The target was a general stress protein from Alphaproteobacteria.

Target sequence: MTDKTHTEKLRRALFDTLDDERTGMLGVQGSPDHMQPMTHFFDPDTQVLWFISGRDTDLVKQVKASPHKAHFTVTAGDRSLYACISGQLAQVENRAKLEELWSPVAAMWFDGDIDDPNVALLSMPLSEAAVWTVEAGALRFGMEMVRGAAGAHDPDLGEHGVLEFSRVA

Starting binder sequence: NNMSLEEIREFLRELAYIIIQISISIKSLKNALEEYDLSDDDKKEIKSIIESLKETNEKLDEIYLKYKKKLR

Co-folded model of the target and the binder:
């Protein structure tokens, strides 16, 4: 046992990756549009992903009328972790939060104009995340899934788990 | 008081959710002012409701910050 310890280890690894990385791919579930790269801001205490985007993008238009289930993917820079995170993506009006997140990097996307009417604040409280970890040795072998080929097959190449972020609502 | 660190985190998550729901409602009401041909009286009332919701979020944010400090 220690499923709780395993889950907590994966949670910490996911949260570390969300803090270390600045972008991932975001898309609304069931949308005919492709996922798009997004700079994220993650709050580990509340387990909310925040995004600042343009009001006229296809992504924002899809959630303008109501929240929608969405997926956000992130990969650790050393490729030791891959994750697909789901939650309800919504456009919000919250000036205090926008000011909190408005950083030099965010300012570059809108020429420093936080009052640009094209600025859209999005929230995605985490609901679930599928997480895969990959051991450093496995990365060296190139991790292609070719059964019966000359490649090594080692069941200790990584871990997988699904994390639930209970809103319990 | 008697709250554990995990209970504080759970409370902060609930507050954040409530603040987000209010923020969505504010955005929806602002969209309605642009989308629908409302009477002048109804526009004034909706704008007043928006301000009340913003004030509510400010109070919730004060409580949020108070408890967030307890995590450090």
């Amino acid at each position: 046992m220690t499923d709780k310890t395993h889950t907590e280890k994966l949670r910490r690894a996911l949260f570390d990756t969300l803090d270390d990385e600045r972008t991932g791919m975001l898309g609304v579930q069931g949308s005919p549009d492709h996922m798009q790269p997004m700079t994220h801001f993650f709050d580990p205490d509340t387990q909310v992903l925040w995004f600042i985007s343009g009001r006229d993008t296809d992504l924002v238009k899809q959630v303008k009328a109501s929240p929608h289930k969405a997926h956000f993917t992130v990969t650790a820079g050393d490729r030791s972790l891959y994750a697909c995170i789901s939650g309800q993506l919504a456009q919000v009006e919250n000036r205090a939060k926008l000011e909190e997140l408005w950083s030099p990097v965010a300012a570059m996307w809108f020429d420093g104009d936080i009052d640009d009417p094209n600025v859209a604040l999005l929230s995605m409280p985490l609901s679930e995340a599928a997480v895969w970890t990959v051991e450093a040795g496995a990365l060296r072998f190139g991790m292609e899934m070719v059964r019966g080929a000359a490649g090594a097959h080692d069941p200790d190449l990584g871990e997988h788990g699904v994390l639930e972020f209970s809103r319990v609502a | 008081n008697n709250m554990s660190l995990e209970e504080i985190r759970e409370f902060l998550r609930e507050l954040a959710y409530i603040i987000i729901q209010i923020s969505i409602s504010i955005k929806s009401l602002k969209n309605a002012l642009e989308e629908y041909d409302l009477s002048d009286d109804d526009k004034k009332e909706i704008k007043s409701i928006i301000e009340s919701l913003k004030e509510t979020n400010e109070k919730l944010d004060e409580i949020y910050l108070k408890y967030k400090k307890k995590l450090r």

All structures and outcomes described here were computational predictions, and none was tested by experiment.

## Variant 1

The first variant carried Arg9→Gln and Tyr17→Val in the binder's first helix. Arg9 had grazed target Asp45, and Tyr17 had packed against target Arg167. Predicted affinity fell, and the starting design remained the reference. No reliable binding mode emerged, so the cause could not be traced to either mutation.

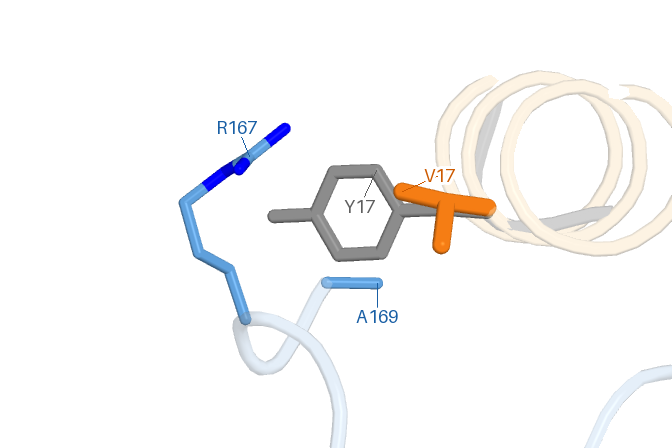
Tyr17→Val near target Arg167 and Ala169, with the old side chain gray, the new one orange and target residues blue. Dashes in these pictures mark polar contacts in a single prediction; the text counts only contacts that most of the models share.

## Variant 2

Ala16→Gln and Tyr17→Asp replaced residues resting on target Thr46 and Arg167, respectively. Predicted affinity rose sharply, making this the new reference. Gln16 kept Thr46 and also reached target Trp50, while Asp17 formed a salt bridge with Arg167. Longer reach and complementary charge may both have helped.

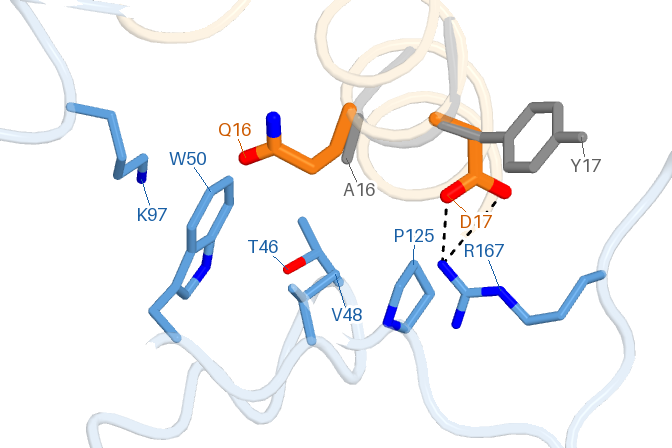
Ala16→Gln and Tyr17→Asp with target Thr46, Trp50 and Arg167.

## Variant 3

In the second helix, Tyr64→Asn was paired with Lys68→Glu. Tyr64 had hydrogen-bonded to target Asp43 and packed on Thr46, while Lys68 had formed salt bridges with target Asp43 and Asp45. Predicted affinity fell steeply, and both mutations were discarded. The binder could not be confidently placed; glutamate probably repelled the aspartates, and asparagine offered less packing surface.

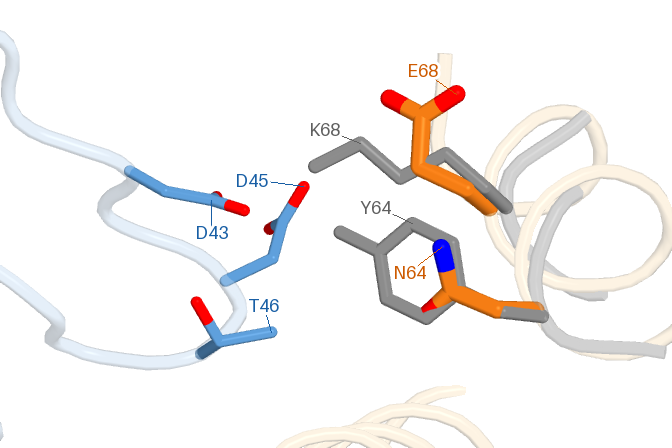
Tyr64→Asn and Lys68→Glu, superposed on the reference pose, with target Asp43, Asp45 and Thr46.

## Variant 4

Leu12→Asn altered a marginal contact with target Thr46, and Ile26→Pro replaced a residue packed against target Glu93. Predicted affinity fell, leaving the reference unchanged. Asn12 still brushed Thr46, but Pro26 had no stable contact. Binder Lys68 exchanged target Asp43 and Asp45 for Glu100, and binder Asp17 gained packing on target Val168. Proline, which cannot donate a backbone hydrogen bond, may have distorted the helix.

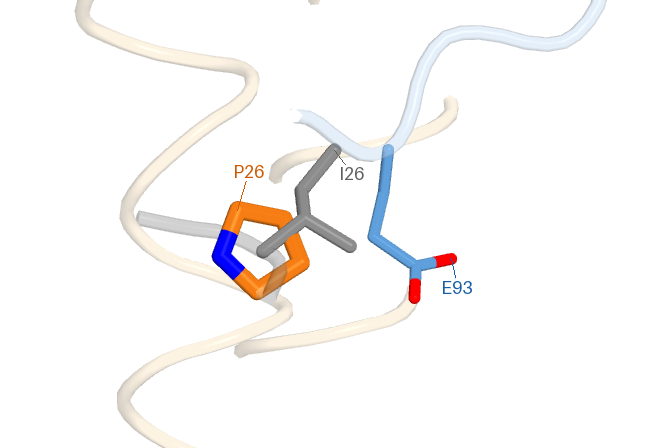
Ile26→Pro beside target Glu93.

## Variant 5

Arg13→Ile and Lys27→Ser removed two positive charges. Arg13 had packed on target Thr46 and Gln47; Lys27 had packed on target Gln91, close to the positively charged Arg55. Predicted affinity rose, and both mutations were retained. Ile13 kept Thr46 and Ser27 lay against target Val92, although binder Asn31 lost a hydrogen bond to the backbone of target Lys64. Relief of repulsion from Arg55 was one plausible contribution.

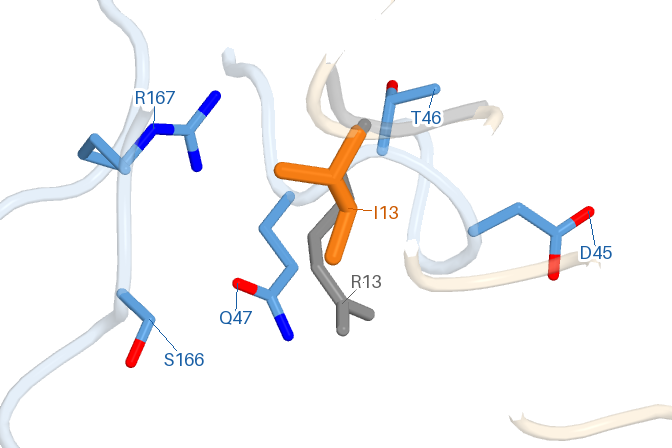
Arg13→Ile with target Thr46, Gln47 and Arg167.

## Variant 6

Ser23→Gly was combined with Lys54→Arg. Ser23 had packed on target Val92 and hydrogen-bonded to Asn94 and the Glu93 backbone, whereas Lys54 had no stable partner. A rise in predicted affinity made this the reference. Gly23 kept the backbone-to-backbone bond with Glu93, and Arg54 formed a salt bridge with that glutamate. Binder Ser27 shifted from Val92 to target Gln91 and bonded to the Glu93 backbone, while binder Ser28 bonded to the backbone of target Ala65. Glycine may have let the helix sit closer, and the added charge pair may also have helped.

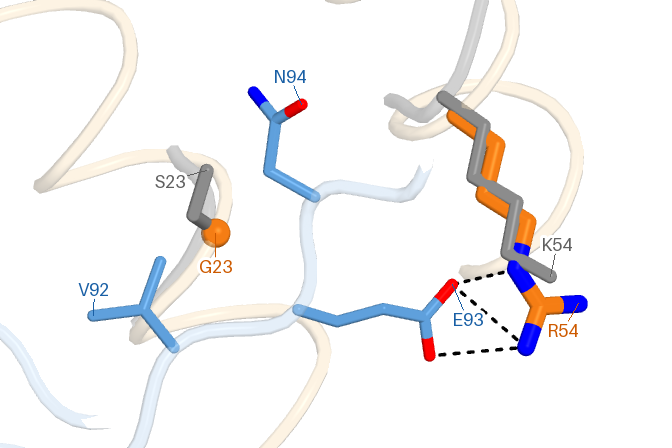
Ser23→Gly and Lys54→Arg with target Val92, Glu93 and Asn94.

## Variant 7

This variant introduced Gln21→Asp, Lys43→Arg and Tyr64→Phe. Only Tyr64 had steadily touched the target, at Asp43 and Thr46. Predicted affinity rose again, and all three were carried forward. Asp21 and Arg43 formed no lasting contacts, and Phe64 kept the Thr46 packing without the Asp43 hydrogen bond. The hydroxyl thus appeared dispensable, although the contacts did not explain the gain.

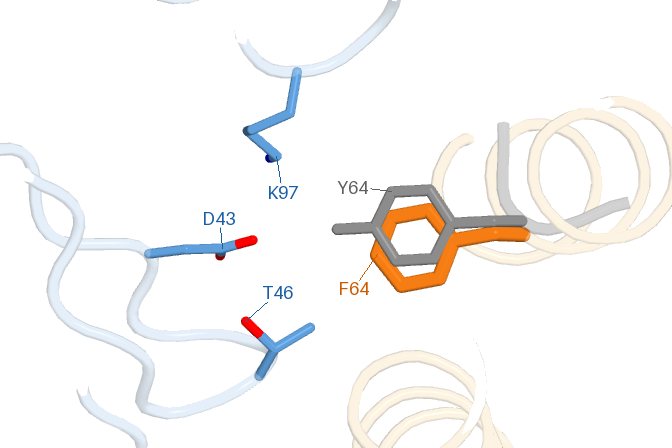
Tyr64→Phe with target Asp43, Thr46 and Lys97.

## Variant 8

Glu55→Lys changed a residue without a steady target contact, and Asp61→Gln changed one hydrogen-bonded to target Asn94. The result was a large fall in predicted affinity, and neither was kept. No dependable pose was found. The longer, neutral glutamine may have broken the Asn94 bond, although the charge reversal at position 55 could also have mattered.

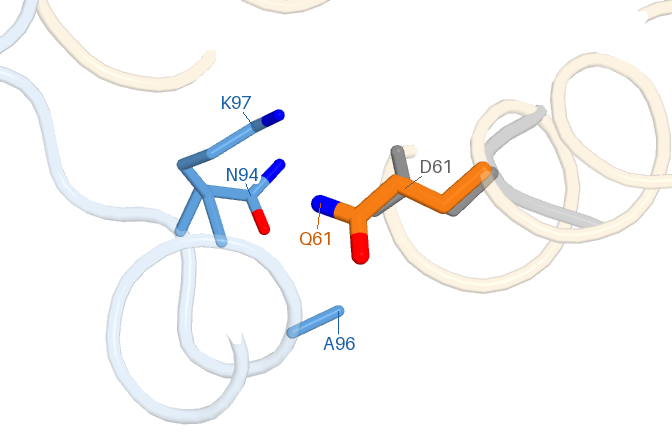
Asp61→Gln, superposed on the reference pose, with target Asn94, Ala96 and Lys97.

## Variant 9

Ser28→Ala and Arg72→Gln came next. Ser28 had lightly touched target Lys64 and Ala65, while the terminal Arg72 had no regular partner. Predicted affinity held level, and the reference stood. Ala28 made the same faint contacts and Gln72 remained free, suggesting that neither original side chain contributed much.

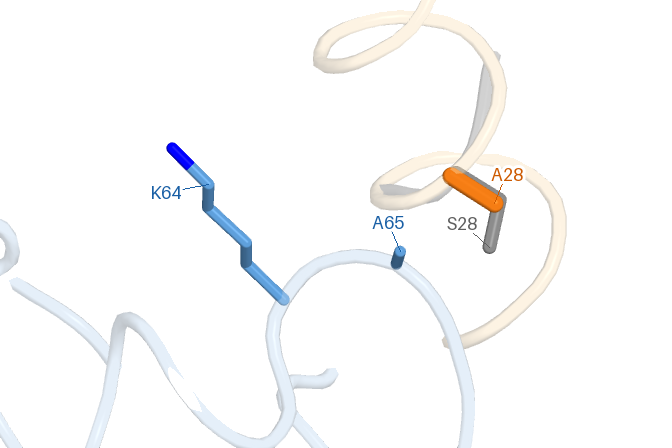
Ser28→Ala beside target Lys64 and Ala65.

## Variant 10

Asp61→Met, Lys68→His and Arg72→Val were made together. Asp61 had bonded to target Asn94, Lys68 had paired with target Asp43, and Arg72 had been free. Predicted affinity fell markedly, and the variant was set aside. The binder shifted, with none of the new residues holding a stable contact. Losing two polar anchors together probably released the second helix.

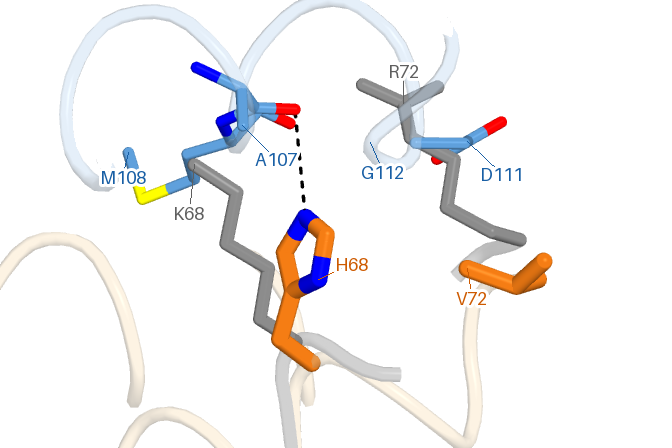
Lys68→His and Arg72→Val, with the old binder superposed on the new pose, near target Ala107, Met108, Asp111 and Gly112.

## Variant 11

Ser28→Ala and Asp61→Gln were now combined, altering the light contact with target Lys64 and Ala65 and the hydrogen bond to target Asn94. Predicted affinity fell far below that of the reference, which was kept. The model gave no convincing pose. Because Ala28 had been tolerated in variant 9, Gln61 was the likely cause.

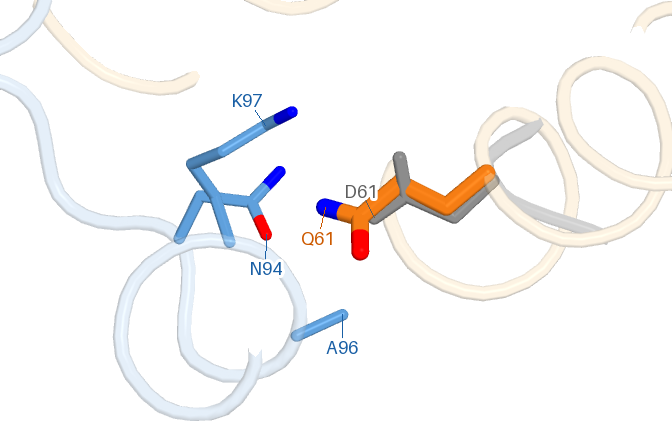
Asp61→Gln, superposed on the reference pose, near target Asn94 and Lys97.

## Variant 12

Arg9→His and Asn57→Tyr changed two peripheral residues, the former grazing target Asp45 and the latter target Glu93 and Asn94. A steep fall in predicted affinity ruled out the pair. Placement was again uncertain. Tyrosine may have crowded the target loop, but Arg9 had also been replaced in variant 1, so its loss remained a possible cause.

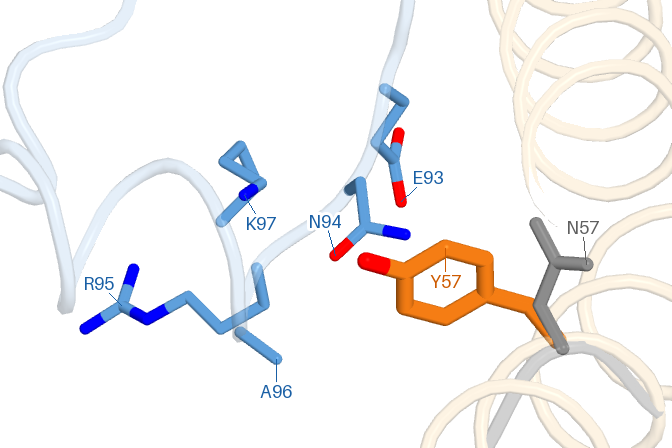
Asn57→Tyr, superposed on the reference pose, with target Glu93, Asn94 and Arg95.

## Variant 13

Ser4→Thr, at a loop position without steady target contact, accompanied Asp61→Gln at the hydrogen bond to target Asn94. Predicted affinity fell heavily, and the reference was retained. As in both earlier variants containing Gln61, no reliable pose formed, strengthening the inference that this site needed aspartate's short, charged side chain.

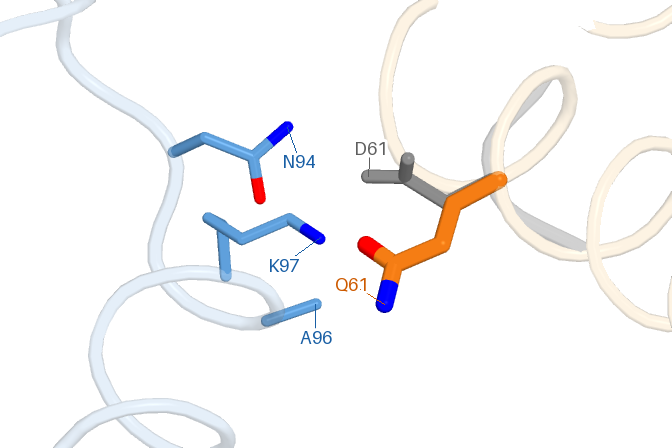
Asp61→Gln, superposed on the reference pose, beside target Asn94 and Ala96.

## Variant 14

Ser48→Ala and Glu51→Ala replaced second-helix residues that had not engaged the target. Predicted affinity was essentially unchanged, and neither was adopted. The alanines also stayed clear of the target, which probably explained their tolerance. Binder Asn31 regained its bond to the backbone of target Lys64 without evident benefit.

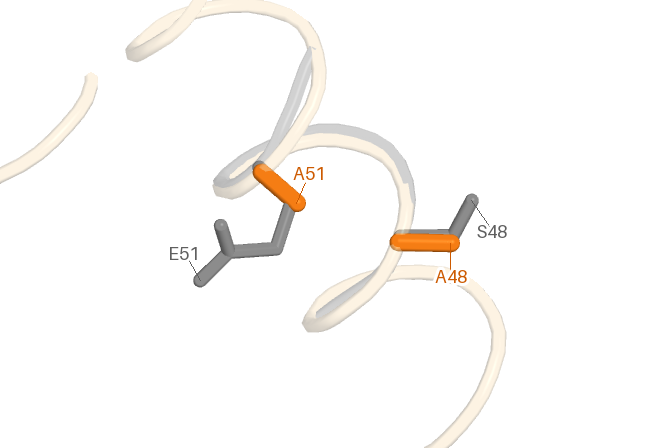
Ser48→Ala and Glu51→Ala, with no target residue close enough to be drawn.

## Variant 15

Gly23→Asp and Asp61→Tyr altered residues bonded to the target's Glu93 backbone and Asn94, respectively. Predicted affinity fell sharply, so both were dropped. Asp23 kept the backbone bond, packed along target Val92 to Asn94 and hydrogen-bonded to Asn94. Tyr61 instead packed on target Ala96 and bonded to Glu100. However, binder Ile24 lost Val92, and binder Ser27 lost target Gln91 and Glu93. The larger side chains may have displaced the first helix, costing more than their new contacts supplied.

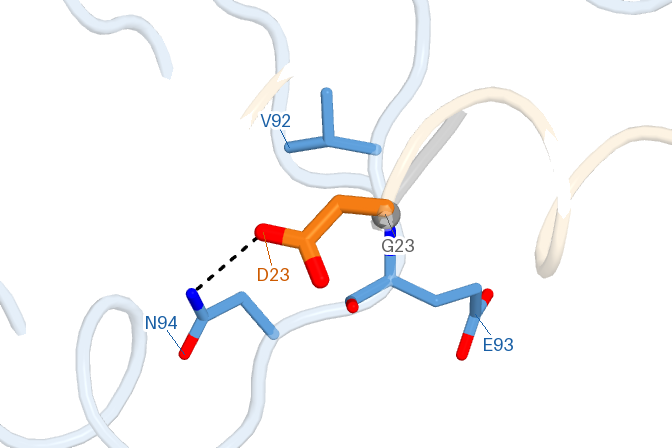
Gly23→Asp against target Val92, Glu93 and Asn94.

## Variant 16

This variant combined Asp17→Ser, Asn57→Asp and Leu60→Tyr. Asp17 had paired with target Arg167, Asn57 had brushed target Glu93 and Asn94, and Leu60 had no stable contact. Predicted affinity barely moved, and the reference stayed. Ser17 lost the salt bridge, Asp57 remained marginal and Tyr60 found no partner. Binder Gln16 regained packing on target Trp50, while binder Ile24 lost target Val92. The Arg167 bridge therefore seemed dispensable, unless other changes had compensated.

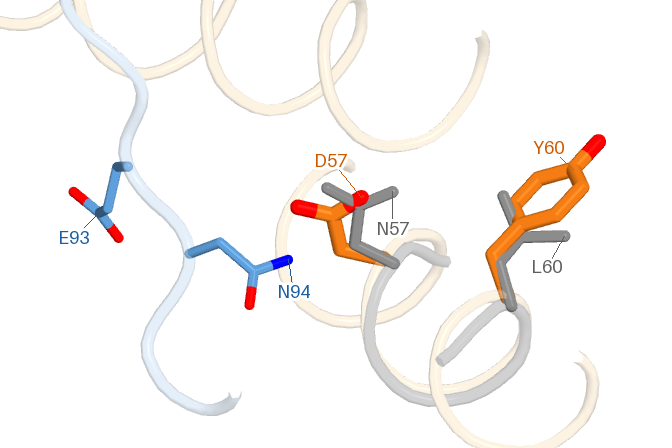
Asn57→Asp and Leu60→Tyr near target Glu93 and Asn94.

## Variant 17

Lys68→Arg and Leu71→Tyr replaced residues that had formed a salt bridge with target Asp43 and packed on target Asp45, respectively. There was no appreciable change in predicted affinity, and the pair was not kept. Tyr71 preserved the packing. Arg68 bridged to target Asp43, Asp45 and Glu100 but approached target Lys97, whose like charge may have offset the extra pairing.

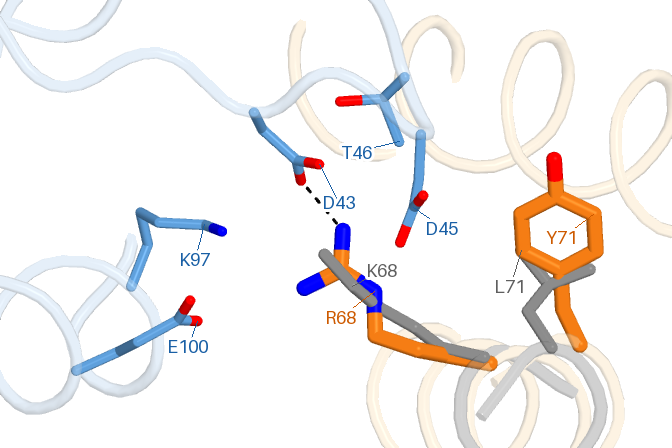
Lys68→Arg and Leu71→Tyr with target Asp43, Asp45, Lys97 and Glu100.

## Variant 18

Gly23→Trp and Ser27→Tyr introduced aromatic rings where both original residues had bonded to the backbone of target Glu93, with Ser27 also packing on target Gln91. Predicted affinity fell greatly, and the reference remained. No credible complex emerged, probably because the rings could not fit where the helix ran closest to the target backbone.

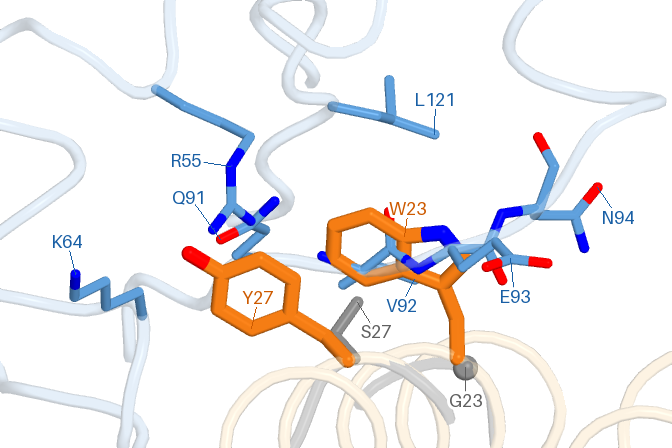
Gly23→Trp and Ser27→Tyr, superposed on the reference pose, with target Arg55, Gln91, Val92 and Glu93.

## The resulting design and the target's preferences

Variant 7 was the best design overall, with a confidently modelled interface and a predicted affinity far above that of the start. It carried Arg13→Ile, Ala16→Gln, Tyr17→Asp, Gln21→Asp, Ser23→Gly, Lys27→Ser, Lys43→Arg, Lys54→Arg and Tyr64→Phe.

Final binder sequence: NNMSLEEIREFLIELQDIIIDIGISISSLKNALEEYDLSDDDRKEIKSIIESLRETNEKLDEIFLKYKKKLR

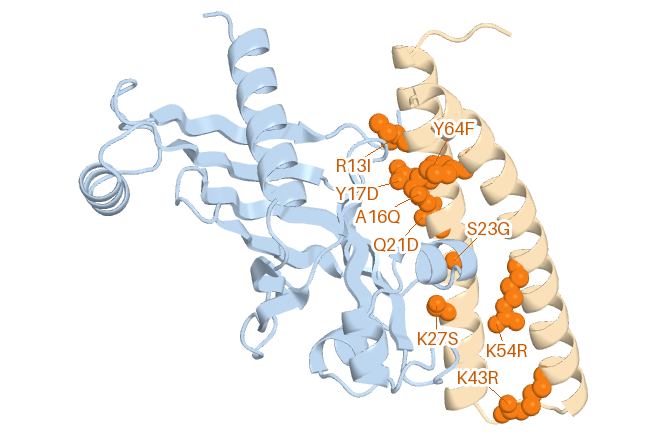
The whole final complex, with the target pale blue, the binder pale orange and side chains that differ from the start as orange spheres.

The predictions favored a first helix lying close to target Gln91 to Glu93, with small residues at binder positions 23 and 27. Binder Ile20 provided hydrophobic packing on target Val48 and Trp50, as did Ile24 on target Pro67, Ala90 and Val92, although neither was varied. Binder Ile13, Gln16 and Phe64 covered target Thr46. Binder Lys30 and Arg54 paired with target Glu93, and binder Glu34 with target Arg55. Aspartate at binder position 17 complemented target Arg167, but serine was tolerated.

On the second helix, the most consistent preferences were for Asp61, bonded to target Asn94, and for lysine or arginine at position 68, facing target Asp43. Because mutations were always made in combination, individual effects remained inferences. With that limit, the predictions argued against replacing Asp61 or Arg9, removing the positive charge at 68, introducing proline at 26, or adding bulk at 23, 27 or 57.